# Designing a nanobody against RNA polymerase sigma-24

The target, from the sigma-24 subunit of a Terrabacteria group RNA polymerase: MALLQRYMDAVARVDIDAMVELVREDVVLTMPPNPFWFTSRDAMFAFIRPNLDPASPMFVGHWRTLPVRVNGQLGMAGYLQRPGTSVFRAQLIDVLRIEDGRVAQITTFEPHLFPAFGLPMTL

The starting nanobody, a 121-residue VHH: QVQLVESGGGLVQAGGSLRLSCAASGFTISNADIHWYRQAPGKEREWVAAIRFFFGFTHYADSVKGRFTISRDNAKNTVYLQMNSLKPEDTAVYYCNVERPGGTGGLENYWGQGTQVTVSS

The two are predicted to dock like this:
Amino acid sequence: MALLQRYMDAVARVDIDAMVELVREDVVLTMPPNPFWFTSRDAMFAFIRPNLDPASPMFVGHWRTLPVRVNGQLGMAGYLQRPGTSVFRAQLIDVLRIEDGRVAQITTFEPHLFPAFGLPMTL
Amino acid sequence: QVQLVESGGGLVQAGGSLRLSCAASGFTISNADIHWYRQAPGKEREWVAAIRFFFGFTHYADSVKGRFTISRDNAKNTVYLQMNSLKPEDTAVYYCNVERPGGTGGLENYWGQGTQVTVSS
């Protein structure tokens, strides 16, 4: 729970250095149903950093997060406010496997699953 | 094997429109980020637009915002770049690029061979 809260807080404030420190170097990221995955922290952050950096032309906006349990595992529901808008819309669910106090695996799901967990589609 | 084939380029008058296509084979476009780049003679390759696999987010370079629209048709496994209000400075070879996680856990990039767009004044 404490690690989940730190993960959620780092995402919400877009603190990339904090996110990197919470994640193992050999983290596995999967994004079902996409058949491809990352197996290194460096590769994962190279892929996602352009979306998180406000100076990037691919910046997606600002985040809010809620905790969720998915089949007994800890998860985070992410809501995204696109630049120039006021509404936080359901964007993803990250399900975390934690080993030795750090995130070892992230499984990222699409937002169509939000209603199944009683989560609102907007904030 | 991954292949990307651009089409739809040609000669058009300033103020005109073209639609470029990037037909993909060997992967499903909804599983990858698709980018358009362009390169004018004597210049470095310039990023133009992207559509992300997750939720279909679209992004544009400032120089094309409001004039260009990227979209995809998953049934045809094809990404489009609709180019409106074309200017002579849009003249370039346009390239489709796929960026995705690879089987080795790294980031993979694939490029098409390009399609020429020429905008006359």

The site includes a helical stretch of the target (A43, F47, I48, N51), loop residues (M31, F36, F38, P57, M58, V60, R82) and strand residues (W63, L80, Q91, L92). Numbering runs sequentially along each chain rather than following an antibody scheme.

All structures and binding changes here are computed predictions, not observations. Each variant is made from the parent, the best design at that point, and compared with it. Replacements are always in the binder.

## CDR2 along the helix and strands

Does R52P/F57E damage binding? It does; predicted binding suffers. In CDR2, the binder's R52 hydrogen-bonds to target N51, while its F57 lies against target V60, L80, R82 and Q91. Proline only grazes N51, and glutamate only R82. Putting a charge on a largely nonpolar patch plausibly hurts, though proline may contribute too.

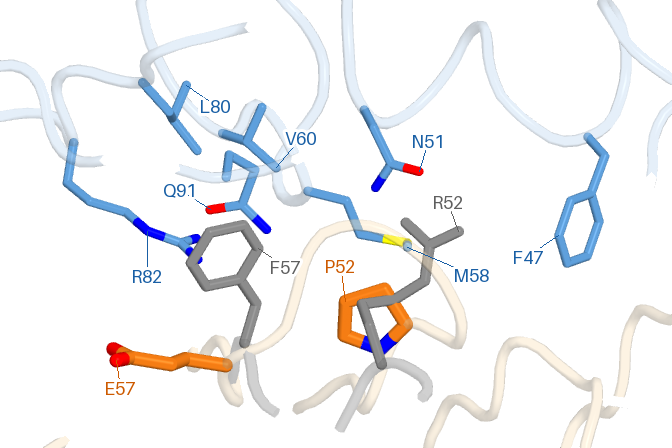
R52P/F57E is shown near target N51, V60, L80 and R82, with old side chains gray, new ones orange and target residues blue. Throughout, dashed lines are the polar contacts of just the one model drawn; only those that persist from model to model count as bonds in the text.

Is it true that F54L would impair recognition? No; predicted recognition improves. This CDR2 position trades target T108 for F47, and the binder's neighbouring F55 gains target N51, V60 and W63. The smaller leucine may let the loop settle more closely. F54L joins the parent.

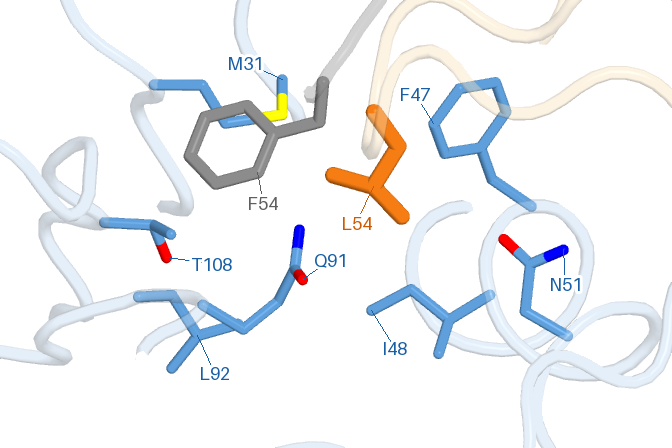
F54L is shown with target F47, I48, N51 and T108.

## CDR3 and CDR2 across the site

How does P101V stack up against the parent? It falls behind in predicted binding. Proline, in CDR3, rests on target F36 and F38; valine rests on F38 and F47. The binder's N31 also loses target N34 and P35, including a backbone hydrogen bond. In this parent, the new contact apparently does not repay those losses.

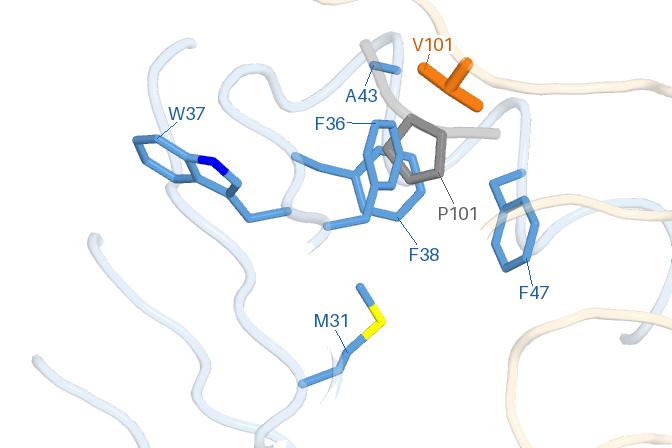
P101V is shown with target F36, F38 and F47.

What does F55W do to affinity? It lowers it in the model. Tryptophan in CDR2 keeps target W63, Q91 and L92 and adds a hydrogen bond to the Q91 backbone, but gives up N51 and V60. The larger ring may fit this surface less well.

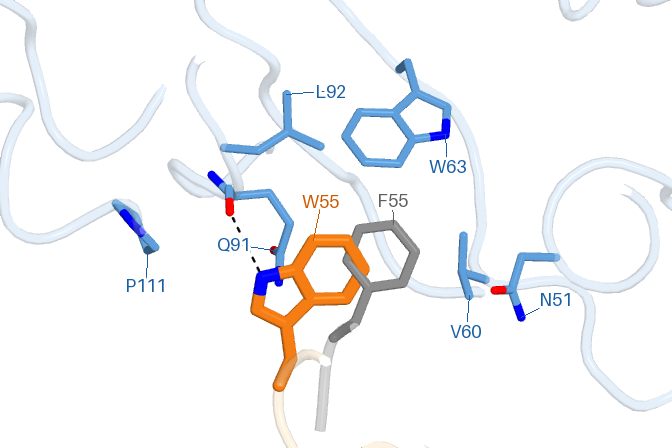
F55W is shown with target V60, W63, Q91 and L92.

Might P101V/G105K make a weaker binder? Yes, a far weaker one by prediction. Valine keeps target F38 but loses F36. Glycine, also in CDR3, skims target W37 through S40 and A43, whereas lysine finds no lasting partner. The binder's N31 and D33 lose target N34 and F47, respectively. The drop exceeds that of P101V alone, suggesting lysine is unhelpful in this setting.

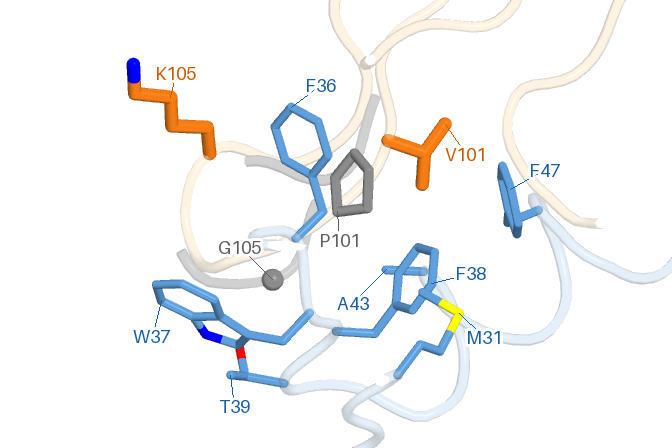
P101V/G105K is shown with target F36, F38, T39 and A43.

Does R52A/P101V damage binding? It doesn't; predicted binding improves. Alanine surrenders arginine's hydrogen bonds to target N51 and the F47 backbone, and valine again trades target F36 for F47. The binder's N31 again loses its hold, but its D33, F53 and L54 gain target M58, F38 and I48, respectively. Since P101V alone fares worse on this same parent, R52A makes the difference, perhaps by making room for closer nonpolar contact. Both replacements are carried forward.

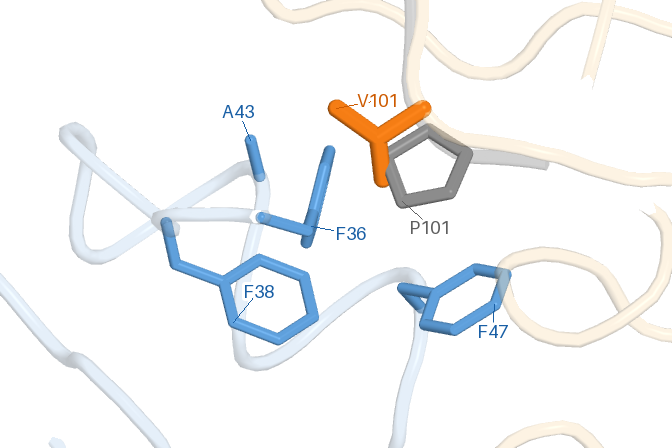
P101V is shown with target F36, F38 and F47, the old binder laid onto the new pose.

Would H59V/G105S impair recognition? Yes, predicted recognition is badly impaired. In CDR2, valine keeps target M58 but cannot make histidine's hydrogen bond to the target P57 backbone. Serine loses glycine's faint contact with target A43, and the binder's L54 and F55 lose target I48 and W63. The missing bond is a plausible cause, though neither replacement is tested alone.

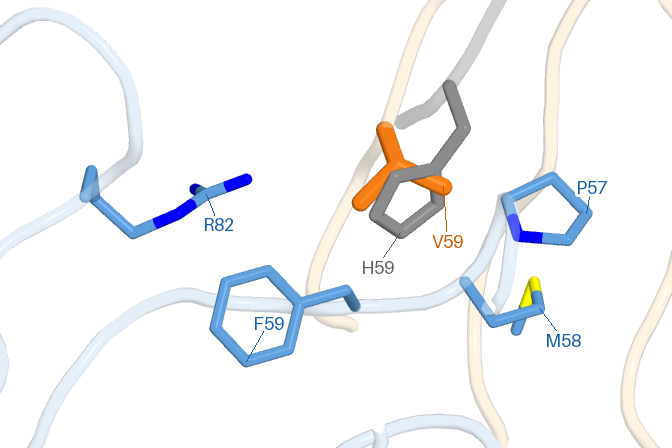
H59V is shown with target P57 and M58.

How does E99V/G105K compare with the parent? It comes out ahead in predicted binding. Position 99 in CDR3 only brushes target F47, before and after, and lysine adds just a light touch on target S40 to that on A43. The contacts do not explain the gain, and G105K fared poorly in an earlier combination. Both replacements enter the parent.

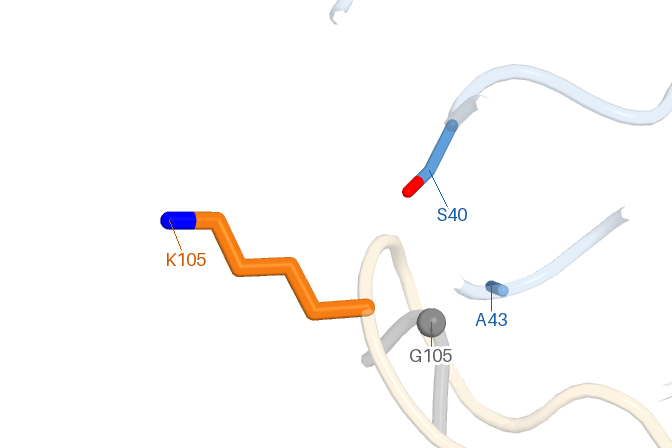
G105K is shown with target S40 and A43.

## The tip of CDR2 and its surroundings

What does F55L do to affinity? Nothing meaningful; predicted affinity holds steady. Leucine keeps target W63 and Q91 and exchanges L92 for V60. A medium-sized hydrophobic side chain seems sufficient here, even without a ring. The parent keeps F55.

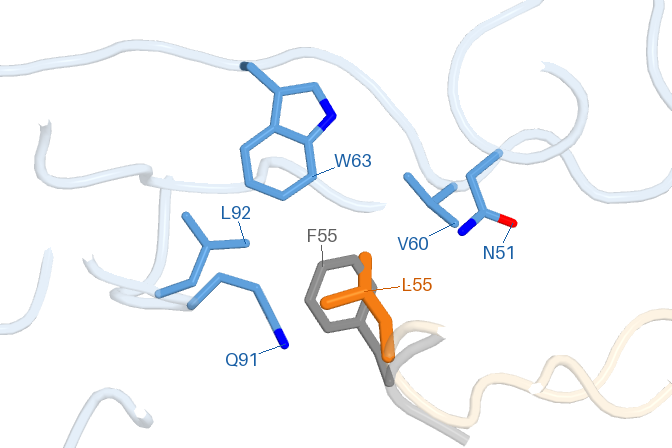
F55L is shown with target V60, W63, Q91 and L92.

Might H35W/F55N weaken the binder? Yes, and by a large predicted margin. Tryptophan in CDR1 adds target P57 to histidine's M58 contact, while asparagine leaves target W63, Q91 and L92 for V60 and L80. The binder shifts, gaining hydrogen bonds to target N51 but losing contacts with F38, F47 and I48. Either added bulk or lost hydrophobicity could be responsible.

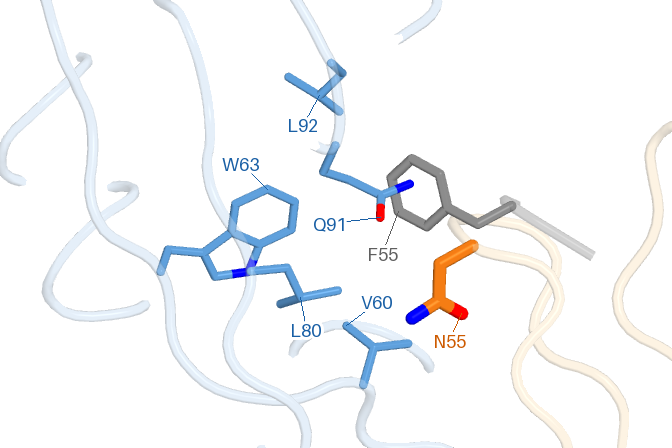
F55N is shown with target V60, W63, L80, Q91 and L92.

Does F53M damage binding? It doesn't; predicted binding is stable. Methionine in CDR2 reaches the same target residues as phenylalanine: M31, F36, F38 and F47. Its flexible, nonpolar chain appears to fill this aromatic cluster comparably well. The parent keeps F53.

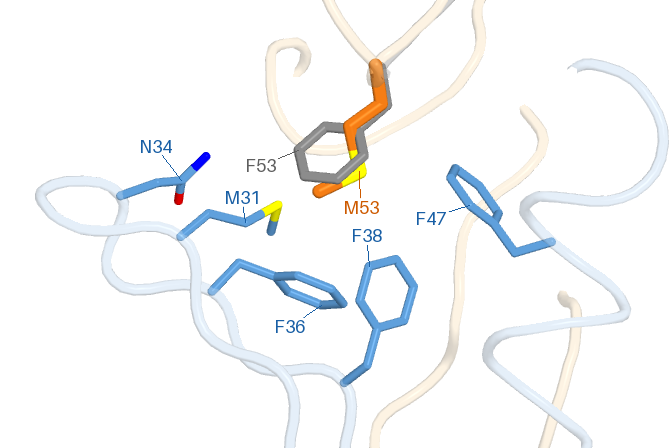
F53M is shown with target M31, F36, F38 and F47.

Is it true that L54T/V101F would impair recognition? It is; predicted recognition falls sharply. Threonine hydrogen-bonds to target N51 but loses leucine's contact with I48. Phenylalanine adds target A43 to valine's partners, while the binder's F53 loses target F38. Crowding by the new ring, lost cover over I48, or both may be to blame.

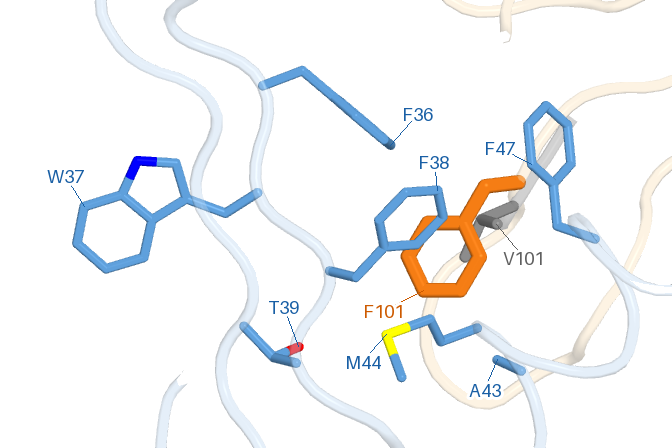
V101F is shown with target F36, F38, A43 and F47.

How does F55G/K105G stack up against the parent? It lands far behind in predicted binding. Glycine at 55 abandons target W63 and L92 and only grazes Q91, and the binder's H59 loses its hydrogen bond. Position 105 stays in light contact with target S40 and A43. Uncovering the strand patch is the likelier cause, but K105G may share in it.

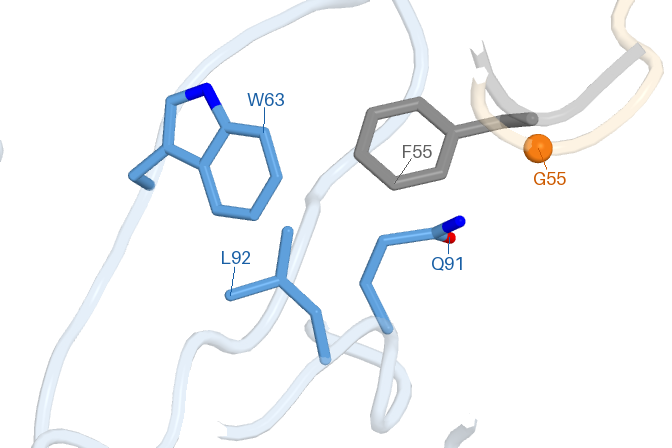
F55G is shown with target W63, Q91 and L92.

What does L54F/K105G do to affinity? It lowers predicted affinity greatly. Phenylalanine keeps target I48 and swaps N51 for M31, F38 and F47, while the light contacts at 105 persist. Broader contact is thus no guarantee of improvement. The result agrees with the earlier preference for leucine at 54, although K105G is not separated from it.

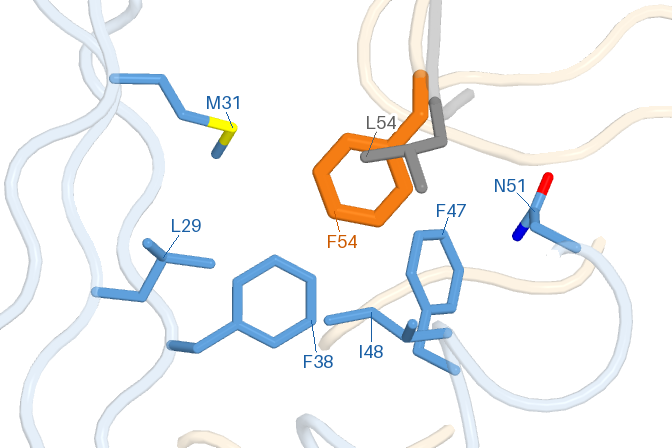
L54F is shown with target M31, F38, F47 and I48.

## Around the target's M58 and V60

Might D33L/A50M make a weaker binder? Yes, the prediction is far weaker. In the parent, D33 of CDR1 lies against target F47 and M58, and A50 of CDR2 against M58. The variant cannot be placed reliably on the target, so its contacts are unknown. Larger side chains may overfill this space, but that is conjecture.

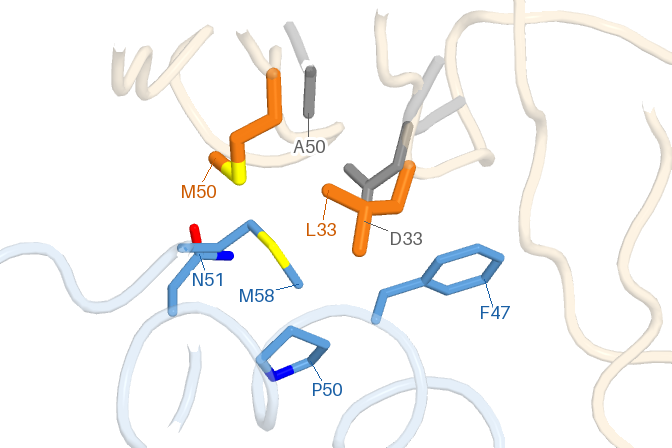
D33L/A50M is shown with target F47, N51 and M58.

Does F57P/R100H damage binding? It does; predicted binding suffers heavily. Proline loses target V60 and L80 and only skims R82, and the binder's H59 loses its bond to target P57. Histidine in CDR3 drops arginine's marginal contact with target F47. As with R52P/F57E, losing the ring at 57 is the natural suspect, though it is never changed alone.

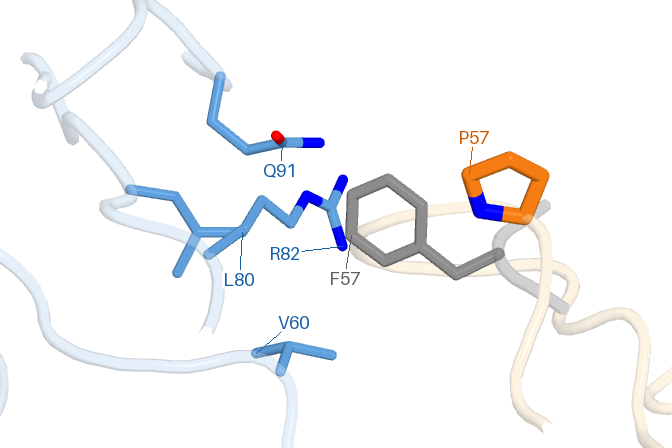
F57P is shown with target V60, L80 and R82.

## What this target wants

The best design overall carries R52A/F54L/E99V/P101V/G105K: QVQLVESGGGLVQAGGSLRLSCAASGFTISNADIHWYRQAPGKEREWVAAIAFLFGFTHYADSVKGRFTISRDNAKNTVYLQMNSLKPEDTAVYYCNVVRVGGTKGLENYWGQGTQVTVSS

It is predicted to bind far better than the start, with a confidently modelled interface.

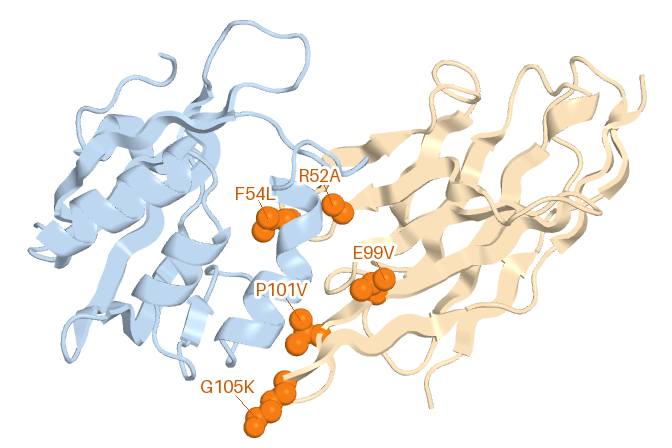
The whole final complex is shown with the target pale blue, the binder pale orange and side chains that differ from the start as orange spheres.

The predictions favor well-fitted nonpolar side chains on the target's hydrophobic patches. Its M31, F36, F38 and F47 cluster takes phenylalanine or methionine at binder position 53. Valine at 101 sits alongside, favored only in company with alanine at 52. Leucine at 54 covers target I48. Target W63 and Q91 suit phenylalanine or leucine at 55, and target V60, L80 and R82 appear to want phenylalanine at 57.

Around target P57 and M58, the predictions support keeping the binder's D33, H35, A50 and hydrogen-bonding H59, although these are changed only in pairs. V99 and K105 are favored together, for reasons the contacts leave open.

The predictions argue against tryptophan at 55 and, less directly, against tiny or polar residues there, glutamate or proline at 57, and extra bulk at 54 or 101. They also caution against trading nonpolar fit for a hydrogen bond, or assuming that a replacement behaves alike in every parent.